Shaping a nanobody against a DUF2237 domain-containing protein

The target, a DUF2237 domain-containing protein: MISFEHSNQSTPASKSPVGQPDRNVLGGTLAPCSLDPLTGFFRDGCCRSGPDDVGVHTVCAVMTKDFLIFTVAVGNDLVTPHPEWGFAGLVAGDHWCLCAARWLEAAQAGSAPPVILEATHERSLDVIPLALLKQNAFKQA

The starting binder, a 114-residue nanobody: QVQLQESGGGLVQAGGSLRLSCAASGSSISKYFAGWYRQAPGKQREFVAISYRERTVYAGSVKGRFTISRDNAKNTVYLQMNSLEPEDTAVYYCNVETGRVEYWGQGTQVTVSA

The site on the target has three parts: a helix bearing Leu104, Ala107 and Gln108; a stretch of helix and loop from Glu122 to Gln135, which includes the hydrophobic run Val127, Ile128, Pro129 and Leu130; and a loop from Arg23 to Gly27. The nanobody meets it with framework residues and all three binding loops, CDR1 to CDR3. Residues are numbered sequentially along each chain, without an antibody numbering scheme. All structures and outcomes here are computed, and none has been measured.

1. Changing the binder's phenylalanine 33 to histidine, in CDR1, gives a better predicted binder than the start. Phe33 lay against the target's Leu125, Val127, Ile128 and Pro129, whereas His33 makes no lasting contact. The binder's Tyr52, however, gains contacts with Val127 and Ile128 and a hydrogen bond to the Leu125 backbone, so the smaller ring may help by making room for it. His33 is carried forward.

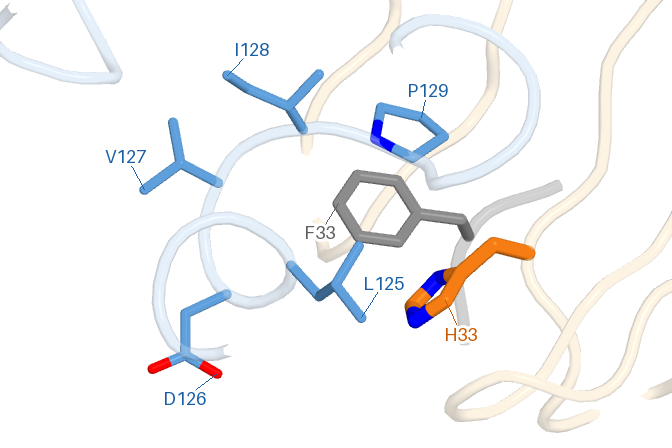
Phenylalanine 33 to histidine beside target residues Leu125 to Pro129, with the old side chain gray, the new one orange and the target blue. These views use one predicted model apiece and draw its polar contacts as dashes; the text follows the consensus of the predictions, so the two can differ.

2. This variant takes tyrosine 52 to valine and tyrosine 58 to glutamine in CDR2, and glutamate 97 to alanine in CDR3. It ranks worse. Val52 still reaches the target's Val127 and Pro129, but the hydrogen bond to Leu125 passes to the binder's His33. Ala97 cannot make the glutamate's hydrogen bonds to the backbone of target Leu130 and Ala131, and binder Arg53 loses a salt bridge to Asp126. Position 58 only grazes Gln108 either way. Any of these losses could contribute.

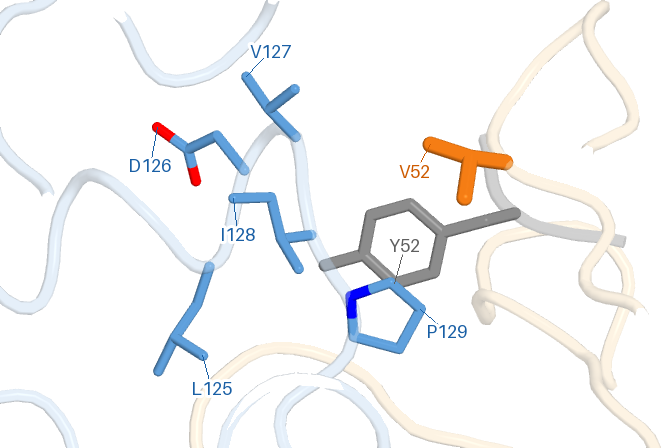
Tyrosine 52 to valine, with target residues Leu125 to Pro129.

3. With tyrosine 52 to serine alone, predicted affinity decreases sharply. The model cannot place this variant reliably, so its contacts are unknown. Serine may be too short to replace either the tyrosine's hydrogen bond or its cover of the target's Leu125, Val127, Ile128 and Pro129.

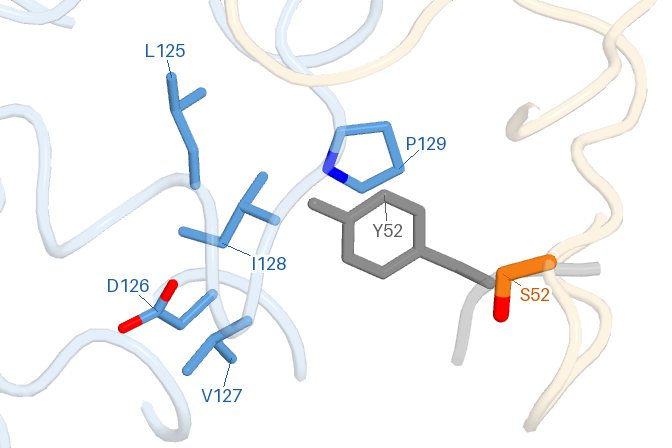
Tyrosine 52 to serine, near the target's Leu125 to Pro129.

4. Substituting tyrosine 52 to asparagine makes the nanobody more likely to bind, by the model. Asn52 gives up the ring's broad contact but hydrogen-bonds to the backbone of target Val127. The binder's His33 now bonds to the Leu125 backbone, and its Tyr58 backbone to Gln108. These gains appear to outweigh the losses, which include hydrogen bonds from binder Arg53 and Arg100. This becomes the best design so far.

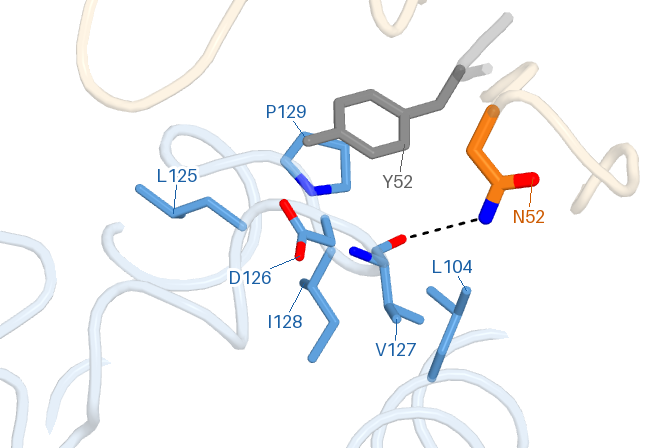
Tyrosine 52 to asparagine, with target Leu104 and Leu125 to Pro129.

5. Isoleucine 50 to glutamate, asparagine 52 to lysine and glutamate 102 to aspartate together give a much poorer predicted binder, with no dependable docking. Ile50, in CDR2, rested on the target's Pro129 and Leu132, an oily surface where a charge is probably costly. Lysine may not reproduce the bond to Val127, and a shorter acid at 102, in CDR3, may struggle to reach target Lys134. The three effects cannot be separated.

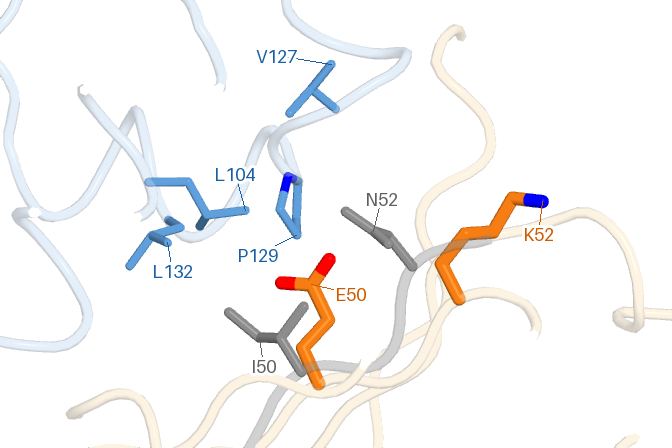
Asparagine 52 to lysine and isoleucine 50 to glutamate, laid onto the earlier design's pose beside target Leu104, Val127, Pro129 and Leu132.

6. Next come histidine 33 to tryptophan, asparagine 52 to leucine and valine 57 to phenylalanine. Predicted affinity increases greatly. Trp33 keeps the hydrogen bond to the target's Leu125 backbone and the contacts with Val127 and Pro129, and adds Ile128. Its indole suits this spot, offering both an NH donor and a wide hydrophobic face. Leu52 loses the bond to Val127 and only brushes Asp126, while Phe57, in CDR2, meets Leu104 and Gln108 as valine did. The credit belongs to the set, and all three are carried forward.

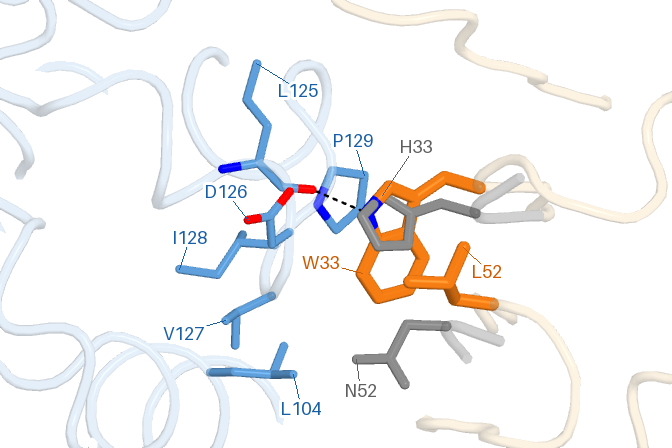
Histidine 33 to tryptophan and asparagine 52 to leucine, with target Leu104 and Leu125 to Pro129.

7. Tyrosine 58 to leucine leaves predicted affinity about the same. Both residues hydrogen-bond to the target's Gln108 through their own backbone, which probably explains why the side chain matters little. The best design so far keeps Tyr58.

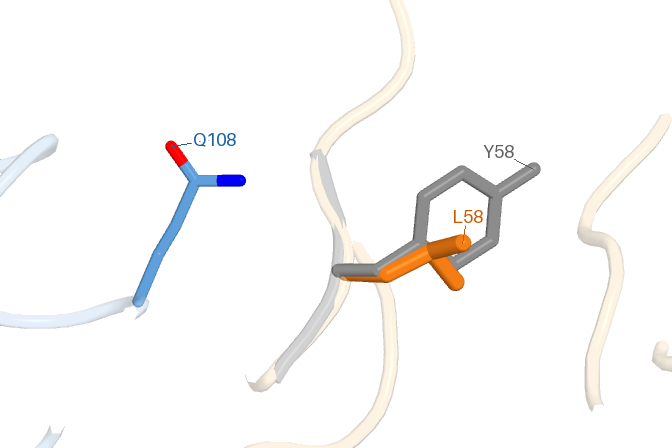
Tyrosine 58 to leucine, beside target Gln108.

8. A variant combining tryptophan 33 to phenylalanine, phenylalanine 57 to lysine and tyrosine 58 to phenylalanine ranks far worse, and its position on the target is uncertain. Phe33 has no donor for the Leu125 backbone, and Lys57 would bring a charge to the target's hydrophobic Leu104. Since position 58 tolerated leucine, these two are the likelier causes.

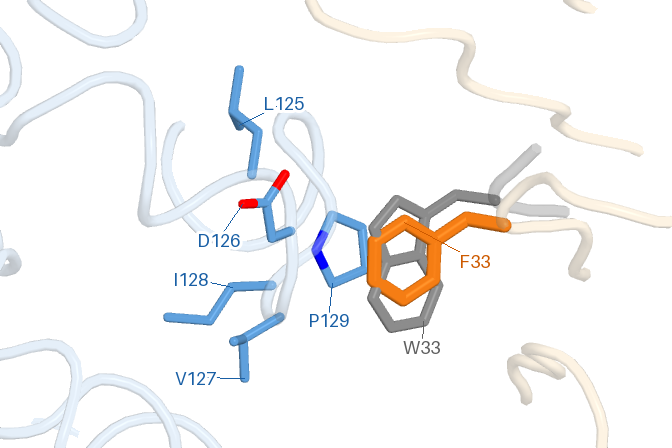
Tryptophan 33 to phenylalanine, with target residues Leu125 to Pro129.

9. On its own, tryptophan 33 to isoleucine makes the design much less likely to bind, by the model. No reliable complex emerges. Isoleucine is hydrophobic, but lacks both the donor for target Leu125 and the flat face that spanned Val127, Ile128 and Pro129.

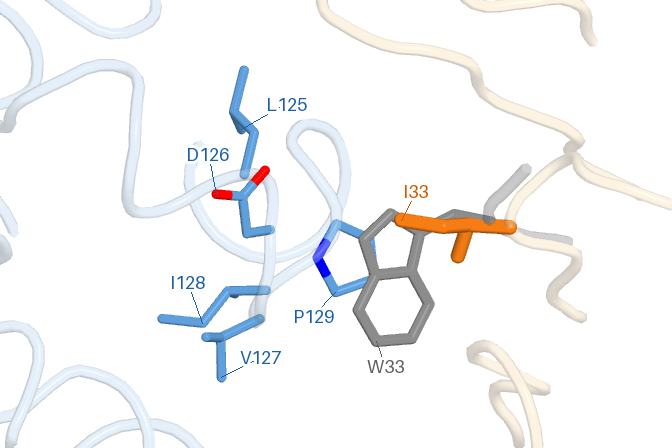
Tryptophan 33 to isoleucine, next to the target's Leu125 to Pro129.

10. Tryptophan 33 to asparagine yields a far poorer predicted binder, again without a trustworthy placement. Asparagine can donate a hydrogen bond, but is probably too small and polar to stand in for the indole on the target's hydrophobic run.

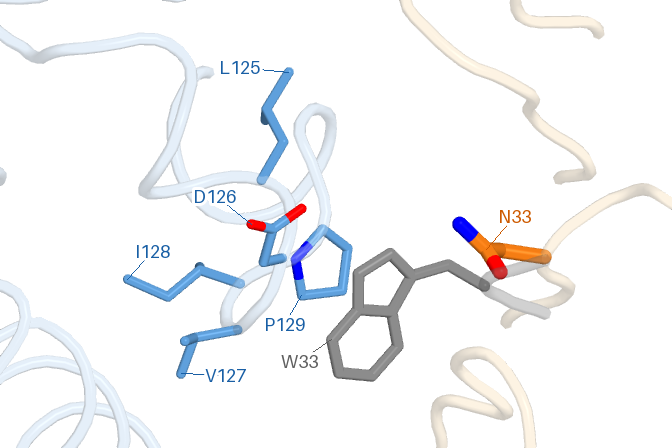
Tryptophan 33 to asparagine, by target residues Leu125 to Pro129.

11. In CDR3, arginine 100 to tyrosine ranks about level with the best design so far. Both side chains lie along the target's Val25, Leu26 and Gly27. Tyrosine trades the salt bridge with Glu122 for a hydrogen bond to it, and touches Leu125 instead of Leu130. Reach and a polar tip seem to serve here with or without charge. Arg100 stays.

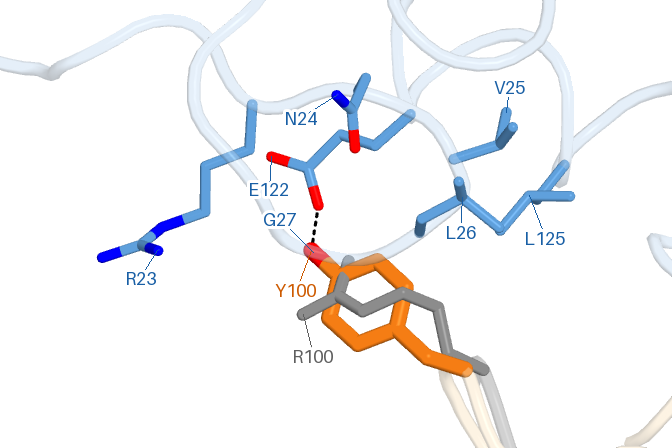
Arginine 100 to tyrosine, with target Arg23 to Gly27, Glu122 and Leu125.

12. Predicted affinity decreases steeply with tryptophan 33 to histidine, phenylalanine 57 to valine and glutamate 97 to glutamine. The model finds no settled arrangement. His33 and Val57 both served earlier, but without Leu52 or Gln97 alongside. Smaller side chains may cover less of the target, and neutral glutamine may accept hydrogen bonds from the Leu130 and Ala131 backbone less well than glutamate.

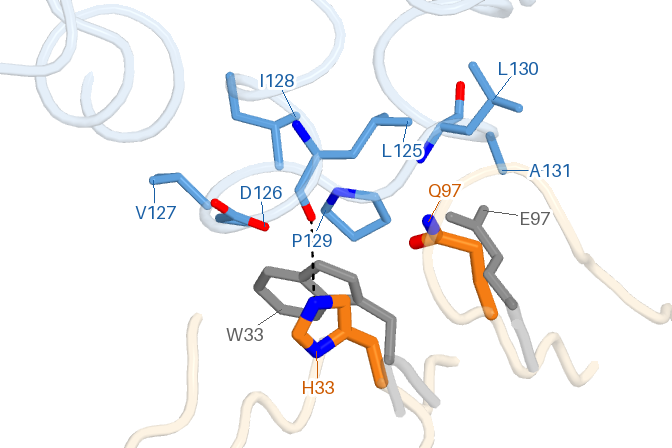
Tryptophan 33 to histidine and glutamate 97 to glutamine, with target residues Leu125 to Ala131.

13. The single substitution leucine 52 to proline ranks far worse. Leu52 hardly met the target and Pro52 makes no persistent contact, but the binder's Trp33 loses its bond to Leu125 and its contact with Ile128, and framework Phe47 leaves Gln108. Binder Ile50 and Glu97 gain contacts with Leu132 and Ala131, apparently too little to compensate. Proline's rigid backbone may distort CDR2 and displace nearby residues.

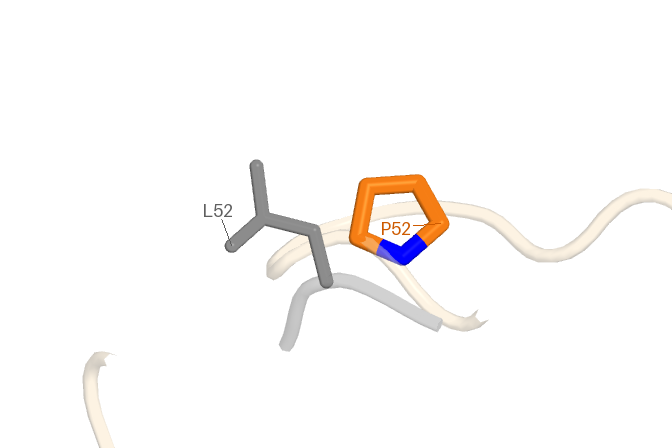
Leucine 52 to proline, with the old binder laid onto the new pose and no target residue close enough to draw.

14. Tyrosine 58 to leucine, glutamate 97 to glycine and glycine 99 to threonine make a much poorer predicted binder that the model cannot dock with confidence. Leu58 was neutral alone, which points to CDR3. Gly97 has no side chain to bond with the target's Leu130 and Ala131, and threonine may crowd the spot where Gly99 skimmed Leu125.

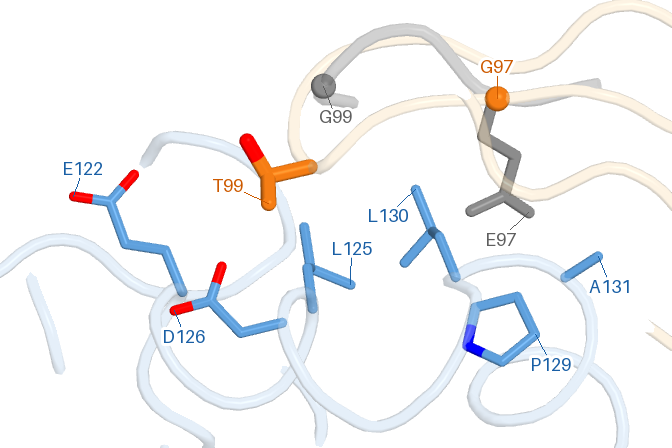
Glycine 99 to threonine and glutamate 97 to glycine, laid onto the earlier design's pose near target Glu122, Leu125, Asp126 and Pro129 to Ala131.

15. Tryptophan 33 to phenylalanine, now alone, causes a large decrease in predicted affinity. Phe33 still covers the target's Val127, Ile128 and Pro129 and also touches Asp126, but the hydrogen bond to Leu125 is gone. This suggests that the indole's NH, perhaps along with its greater size, matters in this design.

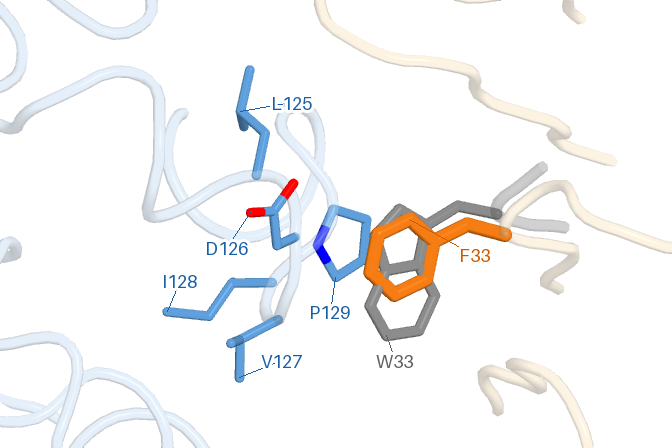
Tryptophan 33 to phenylalanine, shown with target Leu125 to Pro129.

16. Combining tryptophan 33 to phenylalanine with phenylalanine 57 to valine and threonine 98 to glutamate leaves the design less likely to bind, by the model. Phe33 again lacks the bond to target Leu125. Val57 still meets Leu104 and Gln108, and position 98, in CDR3, stays clear of the target. Binder Tyr58 loses its bond to Gln108, while Phe47 and Leu52 pick up Ala107 and Pro129. The contacts do not clearly explain why this drop is milder than with Phe33 alone.

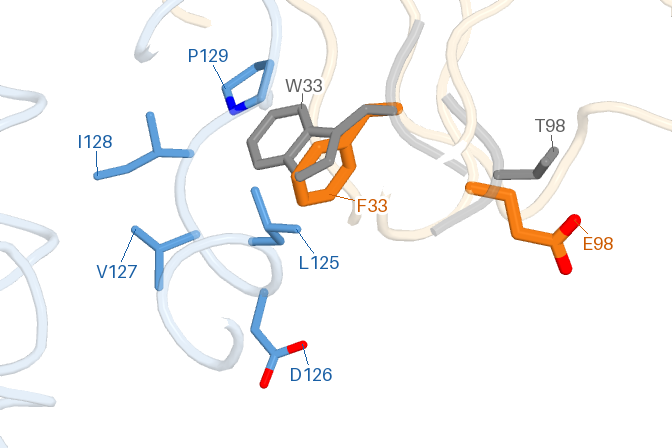
Tryptophan 33 to phenylalanine and threonine 98 to glutamate, with target residues Leu125 to Pro129.

17. Glutamate 102 to lysine ranks far worse, with no credible placement on the target. Glu102 lay against the target's Leu130 and Ala131 and formed a salt bridge with Lys134. Reversing the charge probably turns that attraction into repulsion.

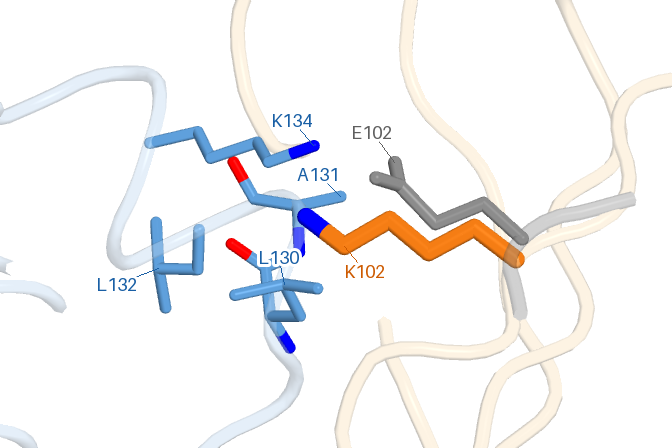
Glutamate 102 to lysine, laid onto the earlier design's pose beside target Leu130, Ala131, Leu132 and Lys134.

The best design overall is variant 6, which differs from the start by Trp33, Leu52 and Phe57. It is a far better predicted binder, and its modelled interface is confident.

Its sequence: QVQLQESGGGLVQAGGSLRLSCAASGSSISKYWAGWYRQAPGKQREFVAISLRERTFYAGSVKGRFTISRDNAKNTVYLQMNSLEPEDTAVYYCNVETGRVEYWGQGTQVTVSA

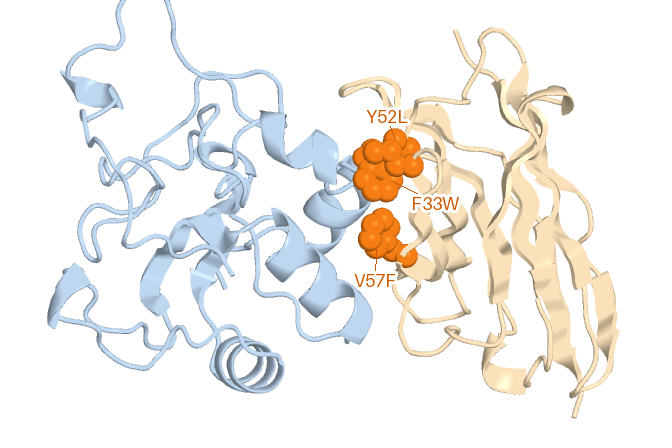
The whole final complex, with the target pale blue, the binder pale orange and the side chains that differ from the start as orange spheres.

The predictions favor a binder that covers the target's hydrophobic run while hydrogen-bonding to the backbone around it. The clearest preference is tryptophan at binder position 33, which lies across Val127, Ile128 and Pro129 and bonds to Leu125. Phenylalanine, isoleucine and asparagine each fall far short there in the final design. The model also favors glutamate at 102, opposite the target's Lys134.

Glutamate at 97, bonded to the Leu130 and Ala131 backbone, looks worth keeping, as do hydrophobic side chains at 50 against Pro129 and at 57 against Leu104, though none of these positions was changed alone. Binder framework residues Tyr37, Phe47, Gly60 and Trp104 complete the interface. There is more freedom at 58, which bonds through its backbone, and at 100, where arginine or tyrosine can reach the target's Val25 to Gly27 and Glu122. Position 52 seems to depend on its neighbors, with asparagine favored beside His33 and leucine accepted beside Trp33. The predictions argue against serine or proline at 52, a positive charge at 102 and, less certainly, charges at 50 or 57.